User: The target is a LytTR family transcriptional regulator from Eubacteriales.

Target sequence: MELTMENVVQYTEYMFREYYHLNTEPFFSVLDTDVMWIGPGNIFVFGKIALKSYFKDGFIMPRIDMENIEFYPLQAGRDSCIVVGRFSAHTGQDTDKVAAAYQRVTVHFRQSGKNKIVKITHLHVSNEWNELMEDEVFPVRVSVQTYRYVQKLVAESSVKKRHKKIELCNDTGLQYIDSDMVVYMEAIGKHTVVHFVDKSVTIKRIIGEVAPLCPENFCRPHRGYLVNCEFISSVERCHITMVTGMIIPIPEKRYSEVREQIVEIMQSV

Starting binder: GEGEEITDEEMEILEEIKREVFEVAVSGSLDDLLALMLKIQRLINESKNKKFKDVLRKILEILSFYYFVNTLSLTFSSNQ

Here is the predicted structure of the unmutated complex.
């Protein structure tokens, strides 16, 4: 596609689609020598040559899919146009939506000279900021789904580390819970609620009956809670923070004991 | 048959990398993310264990996505 002042919106979509398919030529071919590139984080680059120094070779990339693509022209004139837009990008195929980003862009196009050559003189890219309470991906915060994926890869690599299913016998049959997928459990009335990353299951058992059935990577920091230590984000006086953001209380008198148990469990590799 | 099993030493490295991924997720540092990616790439290049390398490659792919969307600066690698 050849860049013109009449197609700057279409060209913007084209060059970002190519970029996320790891073809940077549509982008680099239209940069002004003195382009200003402002990116996420601390990226502030003046000049096409300096910009090329940011490209890292040798890294592999997953398949990336783009969705919700919107681009709009602003201040369209004879010799310049600003294009603004947004889109989402996420991992696809085998790693479908394990990781995602939501981007906003501003691109300044200018034509000059007798031949009306169009170049990009300025580009600004930012990532959307959400309330960082649970599953967040920016500014490189990895979602719970992403961390769970990494943890699964590591666990599957160990013959010794396969955790058993928790077997529960009730008056109507047997129920199996995959302990590797449990973040924590809590007592609610005479039942136990098992919290996975993306769902919860209620067991018609008191938590005291479930506790002895859990593998050695579980800790009971409070009478009403069982935690999978592999999903702990931090341990502080009076509480444990899970990777999901959930706060689990620790009675003050038990803090030293519970902290020691968690450290010992996390060291048994 | 099957490839070489992941050794106890290699499992210790994978557990360390898992912890480092968590730390990068909490810190949000692009410098720390890049440092971890370079560490993983070095481990892939130095290892002859296919199973170990394959786990590292899958982790590196996800980290590369995060670095790419925050910098728009990664290029495609053909040496996978």
């Amino acid at each position: 596609m050849e860049l013109t002042m009449e197609n700057v919106v279409q060209y913007t979509e084209y060059m970002f689609r190519e970029y996320y398919h790891l073809n940077t030529e549509p982008f680099f071919s239209v940069l002004d020598t003195d382009v200003m590139w402002i990116g996420p984080g601390n990226i502030f680059v003046f000049g096409k040559i300096a910009l090329k120094s940011y490209f890292k070779d040798g890294f592999i990339m997953p398949r990336i899919d783009m969705e919700n693509i919107e681009f709009y022209p602003l201040q369209a004139g004879r010799d310049s146009c600003i294009v603004v837009g947004r889109f989402s990008a996420h991992t696809g195929q085998d790693t479908d939506k394990v990781a995602a980003a939501y981007q906003r862009v501003t691109v300044h196009f200018r034509q000059s000279g007798k031949n009306k050559i169009v170049k990009i003189t300025h580009l600004h890219v930012s990532n959307e900021w959400n309330e960082l309470m649970e599953d967040e991906v920016f500014p490189v915060r990895v979602s719970v789904q992403t961390y769970r994926y990494v943890q699964k890869l590591v666990a599957e690599s160990s013959v010794k580390k396969r955790h058993k299913k928790i077997e529960l016998c009730n008056d109507t049959g047997l129920q199996y819970i995959d302990s590797d997928m449990v973040v924590y459990m809590e007592a609610i009335g005479k039942h136990t609620v098992v919290h996975f990353v993306d769902k919860s299951v209620t067991i018609k058992r008191i938590i005291g009956e479930v506790a002895p059935l859990c593998p050695e990577n579980f800790c009971r920091p409070h009478r009403g809670y069982l935690v999978n230590c592999e999903f702990i984000s931090s341990v502080e006086r009076c509480h444990i923070t899970m990777v999901t953001g959930m706060i689990i209380p620790i009675p003050e008198k038990r803090y030293s004991e519970v902290r020691e148990q968690i450290v010992e469990i996390m060291q048994s590799v | 048959g099957e490839g070489e099993e992941i050794t106890d030493e290699e499992m210790e490295i994978l557990e360390e990398i898992k912890r480092e991924v968590f730390e990068v997720a909490v810190s949000g540092s692009l410098d720390d993310l890049l440092a971890l990616m370079l560490k993983i790439q070095r481990l892939i290049n130095e290892s002859k264990n296919k199973k170990f390398k394959d786990v590292l490659r899958k982790i590196l792919e996800i980290l590369s996505f995060y670095y790419f969307v925050n910098t728009l600066s990664l290029t495609f690698s053909s040496n996978q």

Model: All structures and binding outcomes here are computed predictions, with no experiment behind them.

User: The first step makes the binder substitutions p.Ile6Leu, p.Met11Thr and p.Leu72Trp. Ile6 and Met11 touch target Ser157, and loop residue Leu72 meets target Trp37 and Val125. Is binding up, down or flat?

Model: Predicted to be about flat, so the starting binder remains the parent sequence. Binder Trp72 adds contacts with target Phe16, Tyr20, Phe27 and Leu123, while Thr11 loses target Ser157. There seems to be room for a large ring at 72, but the combination brings no net benefit.

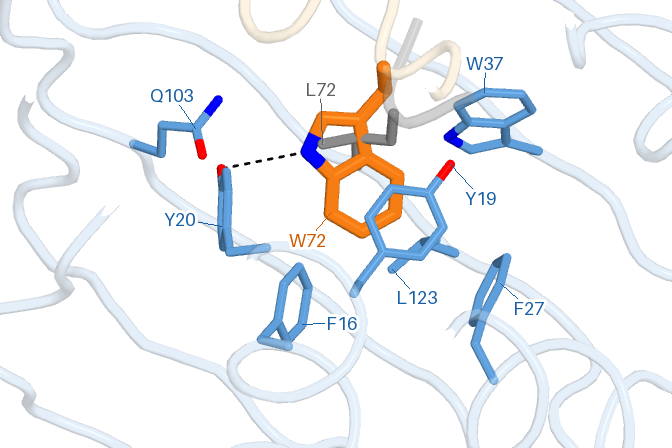
Close-up of p.Leu72Trp, with the old side chain gray, the new one orange, and target residues including Phe16, Tyr20 and Trp37 blue. Dashes in these pictures mark polar contacts in a single prediction; the discussion ignores those that don't recur across predictions.

User: Binder Ile6 touches target Ser157, Lys18 in helix 1 lies against target Tyr147 and Val154, and Phe68 in helix 3 sits among target Tyr19, Tyr20, Met61 and Ile64. Are p.Ile6Ala, p.Lys18Arg and p.Phe68Glu together likely to harm binding?

Model: Yes, they are predicted to be very harmful, and no reliable bound arrangement emerges. Putting a charge into Phe68's hydrophobic surroundings is the likeliest cause, though the three effects cannot be separated.

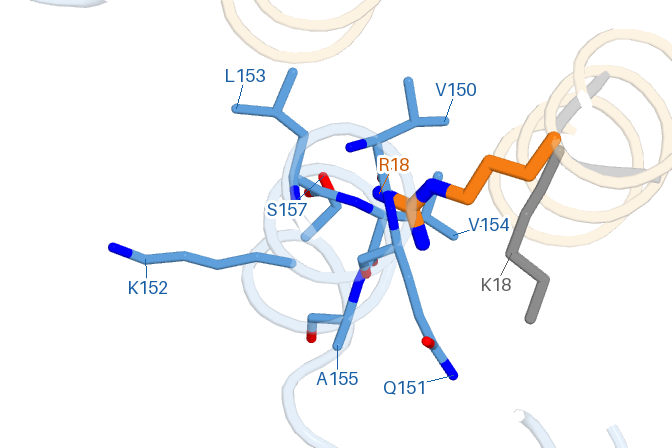
The p.Lys18Arg substitution laid onto the parent's pose, near target Val150, Gln151 and Val154.

User: Binder loop residue Ser73 hydrogen-bonds to the backbone of target Tyr54. Is the p.Ser73Phe variant worse at binding than the parent sequence?

Model: No, it is predicted to be better, and it becomes the parent sequence. Phe73 nestles among target Trp37, Ile43, Leu51, Tyr54 and Phe55, and binder Leu74 gains target Leu22. Filling this hydrophobic pocket probably outweighs the lost hydrogen bond.

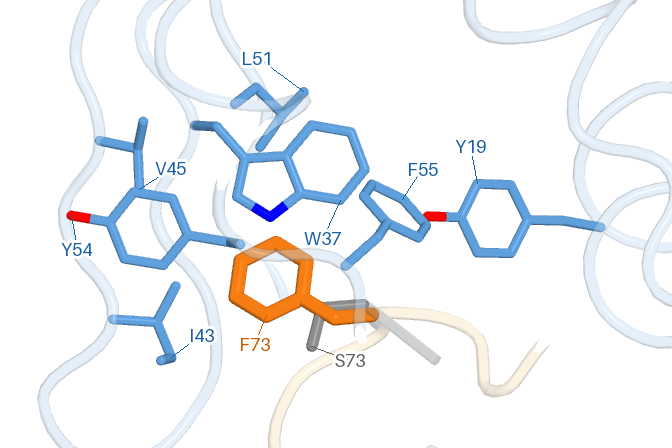
Close-up of p.Ser73Phe with target Trp37, Ile43, Tyr54 and Phe55.

User: Binder Leu74 rests against target Tyr19, Leu22, Thr24 and Phe55. Does p.Leu74Glu make the binder less effective?

Model: Yes, less effective in the prediction, so it is dropped. Glu74 touches only target Tyr54, and binder Ser64 loses its hydrogen bond to target Ile60. A carboxylate probably suits this largely nonpolar patch poorly, making the loop rearrange.

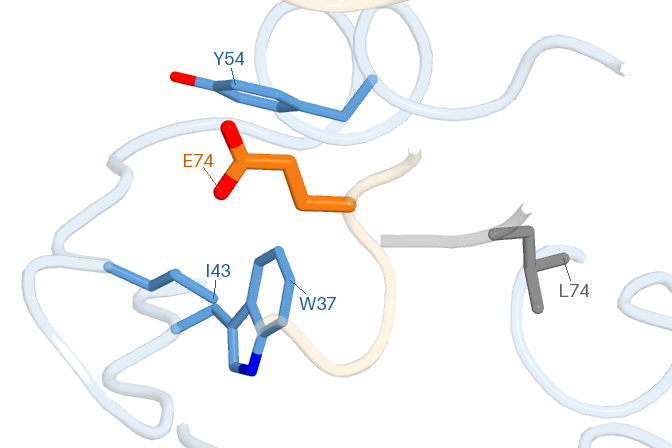
The p.Leu74Glu substitution, with the old binder laid onto the new pose, near target Trp37, Ile43 and Tyr54.

User: Binder loop residue Thr75 contacts target Phe59. What does p.Thr75Val do to affinity?

Model: It leaves predicted affinity about the same, and the parent sequence stays. Val75 keeps target Phe59 and adds target Lys56. Valine resembles threonine in shape, so the hydroxyl seems to matter little.

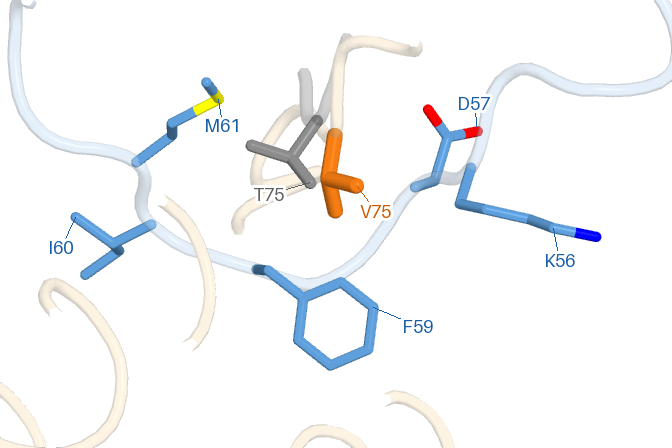
Close-up of p.Thr75Val with target Lys56 and Phe59.

User: Binder Phe65, in helix 3, is surrounded by target Pro62, Ile64, Ala89, His90, Thr91, Ala99 and Ala100. Up, down or flat after p.Phe65Ser?

Model: Predicted binding is far down, and the binder can no longer be placed with confidence. Small, polar serine presumably leaves an anchoring pocket empty.

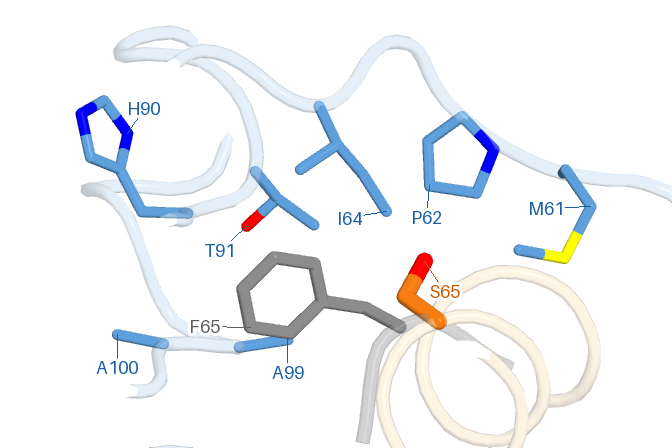
Close-up of p.Phe65Ser with target Pro62, Ile64, His90 and Ala99.

User: Binder Lys18 contacts target Tyr147, Val150, Gln151 and Val154, Gln41 in helix 2 grazes target Phe59, and Asn70 in helix 3 hydrogen-bonds to target Asn127. Are p.Lys18Pro, p.Gln41Leu and p.Asn70Asp likely to be harmful together?

Model: Yes, weaker binding is predicted. Leu41 settles against target Phe59 and Asp70 adds a salt bridge to target Arg141, but Pro18 loses target Tyr147 and Val150. Binder Ile6 and Glu15 also lose contacts, so proline may distort helix 1, though its effect is not isolated.

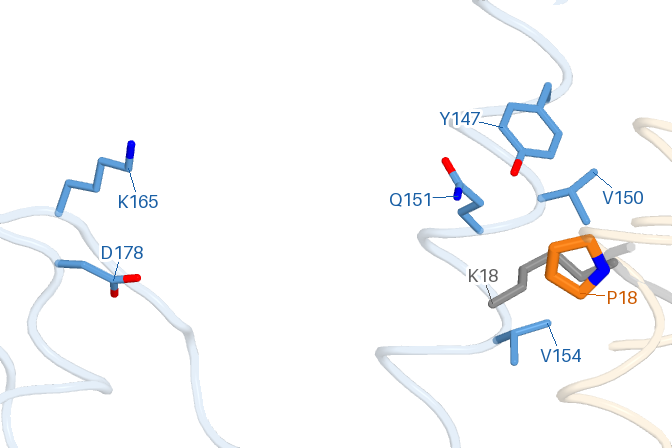
Close-up of p.Lys18Pro with target Tyr147, Val150, Gln151 and Val154.

User: Binder Leu30 in helix 2 brushes target Asn42, Glu61 in helix 3 touches target Ile60 and Pro62, and Phe73 fills its pocket. Is a variant with p.Leu30Ile, p.Glu61Val and p.Phe73Trp worse than the parent sequence?

Model: Yes, its modelled binding is worse. Ile30 makes no lasting contact, Val61 keeps only target Pro62, and Trp73 trades the pocket for a backbone hydrogen bond to target Tyr19. Tryptophan may be too bulky, although the other substitutions could contribute.

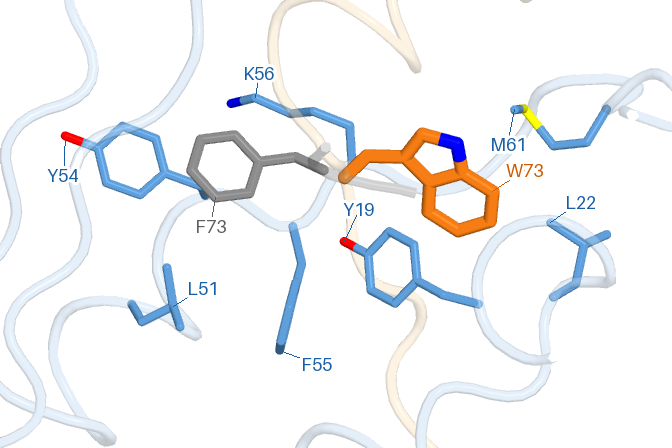
Close-up of p.Phe73Trp with target Tyr19, Leu51, Tyr54 and Phe55.

User: Binder Phe73 touches target Trp37, Ile43, Leu51, Tyr54 and Phe55. Does p.Phe73Tyr alone make the binder less effective?

Model: Yes, it is expected to bind less effectively. Tyr73 gains a backbone hydrogen bond to target Tyr19 but loses target Trp37, Ile43 and Leu51. The pocket apparently accommodates an added hydroxyl poorly, so being aromatic is not enough.

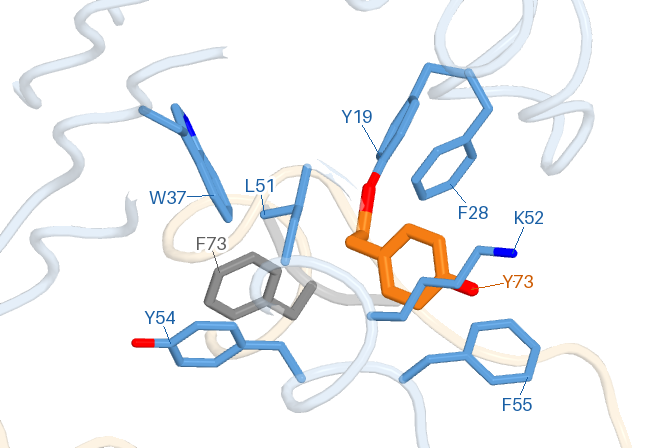
Close-up of p.Phe73Tyr with target Trp37, Leu51, Tyr54 and Phe55.

User: Binder Arg57, in helix 3, leans on target Ile60. What does p.Arg57His do to affinity?

Model: It reduces predicted affinity. His57 scarcely reaches target Ile60, and binder Glu61, Ile62 and Phe65 also lose contacts. Arginine's long, flexible chain may provide packing that the shorter ring cannot.

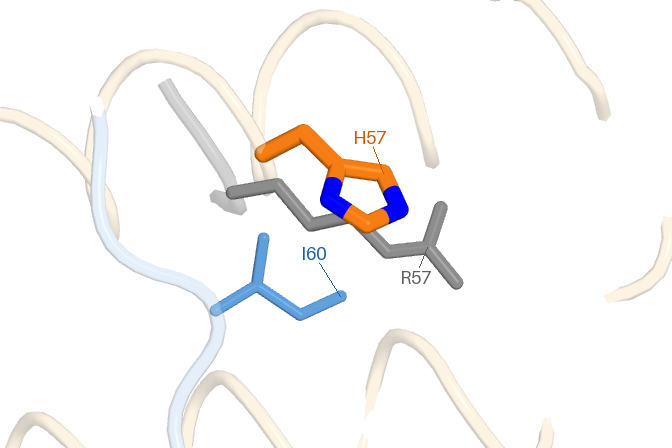
Close-up of p.Arg57His with target Ile60.

User: Binder Ile6 touches target Ser157, Ala25 in helix 1 touches target Val142, and Phe65 occupies the pocket by target Ile64. Is binding up, down or flat after p.Ile6Gln, p.Ala25Trp and p.Phe65Asn?

Model: Down in the prediction, and the binder shifts position. Gln6 hardly meets the target, Asn65 leaves the pocket, and Trp25 spreads over target Val142, Ser143 and Val144. Losing the ring at 65 is the probable cause, as with serine, while the new contacts may partly compensate.

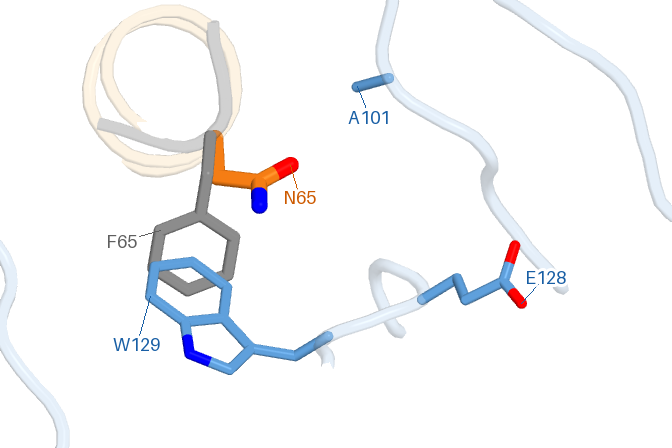
The p.Phe65Asn substitution, with the old binder laid onto the new pose, near target Ala101, Glu128 and Trp129.

User: Binder Val69, in helix 3, sits against target Ala101, and its backbone hydrogen-bonds to target Gln103 and Asn127. Is p.Val69Glu likely to be harmful?

Model: Yes, a large loss is predicted, with no dependable model of the complex. This spot against the target's strands probably cannot take a longer, charged side chain.

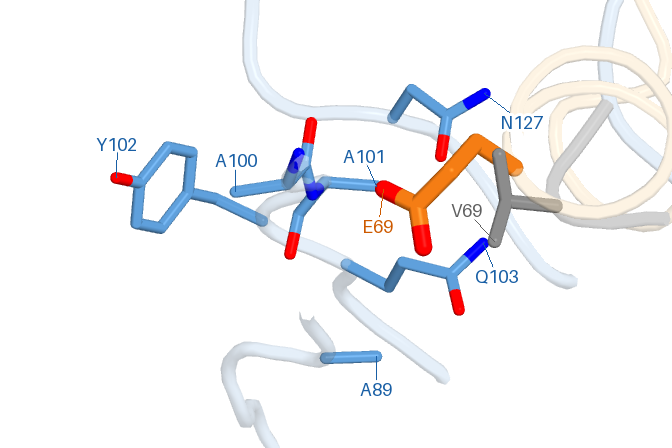
The p.Val69Glu substitution laid onto the parent's pose, near target Ala101, Gln103 and Asn127.

User: Binder Arg19 in helix 1 has no stable target contact, Gln41 skims target Gly58 and Phe59, and Ser64 in helix 3 hydrogen-bonds to the backbone of target Ile60. Is a variant with p.Arg19Lys, p.Gln41Glu and p.Ser64Lys worse than the parent sequence?

Model: No, it is predicted to bind far better and becomes the parent sequence. Lys64 keeps the hydrogen bond and lies along target Phe59, Met61 and Pro62. Glu41 meets target Phe59, Lys19 stays unengaged, and binder Phe22 gains target Phe138 and Leu174. Lysine's long nonpolar stem and polar tip plausibly help at 64, but this step cannot credit any single substitution.

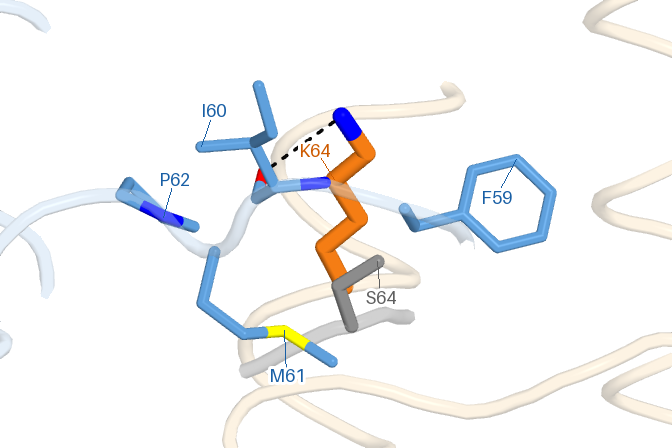
Close-up of p.Ser64Lys with target Phe59, Ile60, Met61 and Pro62.

User: Binder Leu60, in helix 3, presses on target Phe59. Does p.Leu60Ile make the binder less effective?

Model: Yes, far less effective by prediction. Binder Ile60 has no consistent target contact, and binder Phe22, Ala25 and Val26 all lose target Phe138. Branching nearer the backbone may disturb how the helices pack, though the contacts alone do not explain so large a drop.

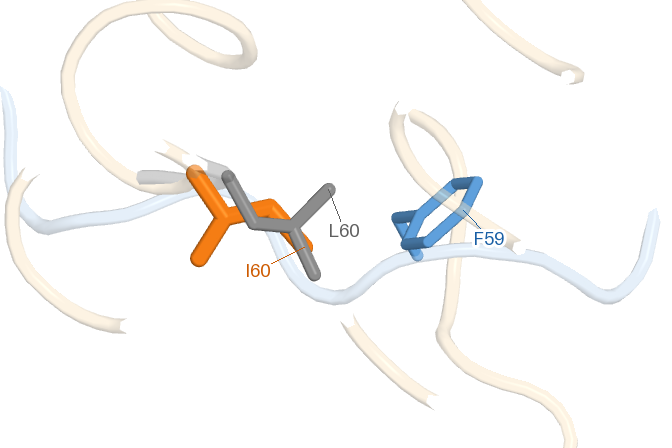
Close-up of p.Leu60Ile with target Phe59.

User: Which design is best overall?

Model: The one carrying p.Arg19Lys, p.Gln41Glu, p.Ser64Lys and p.Ser73Phe. It is predicted to bind far better than the start, with a confidently modelled interface.

Final binder: GEGEEITDEEMEILEEIKKEVFEVAVSGSLDDLLALMLKIERLINESKNKKFKDVLRKILEILKFYYFVNTLFLTFSSNQ

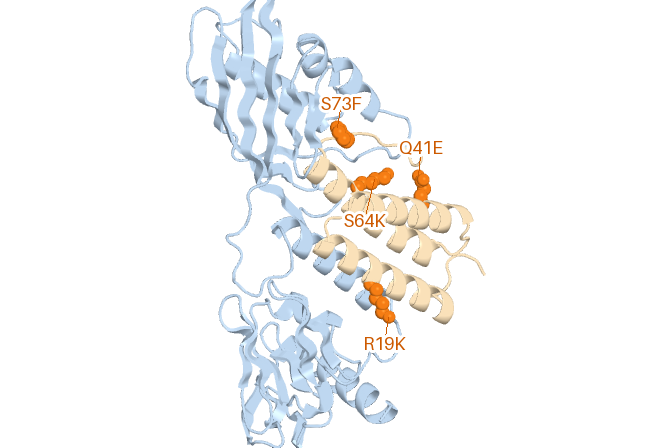
The final complex, with the target pale blue, the binder pale orange, and side chains that differ from the start as orange spheres.

User: What does this target want from a binder?

Model: The predictions favor a hydrophobic face on binder helix 3: leucine at 60 against target Phe59, phenylalanine at 65 in the pocket by target Ile64 and Ala99, and compact valine at 69 against target Ala101. Long arginine is preferred to histidine at 57. Phenylalanine at 68, and lysine at 64 alongside glutamate at 41, also look favorable, though only from combined substitutions.

In the binder's following loop, they favor phenylalanine at 73, against target Ile43, Tyr54 and Phe55, and nonpolar leucine at 74, while 72 and 75 appear more tolerant. Binder helix 1 extends the interface along the target helix bearing Tyr147 and Val154.

They disfavor acidic residues at binder positions 69, 74 and probably 68, small polar residues at 65, tyrosine and probably tryptophan at 73, and possibly proline within helix 1. Shape appears to matter alongside hydrophobicity, since even isoleucine for leucine at 60 sharply lowers predicted binding.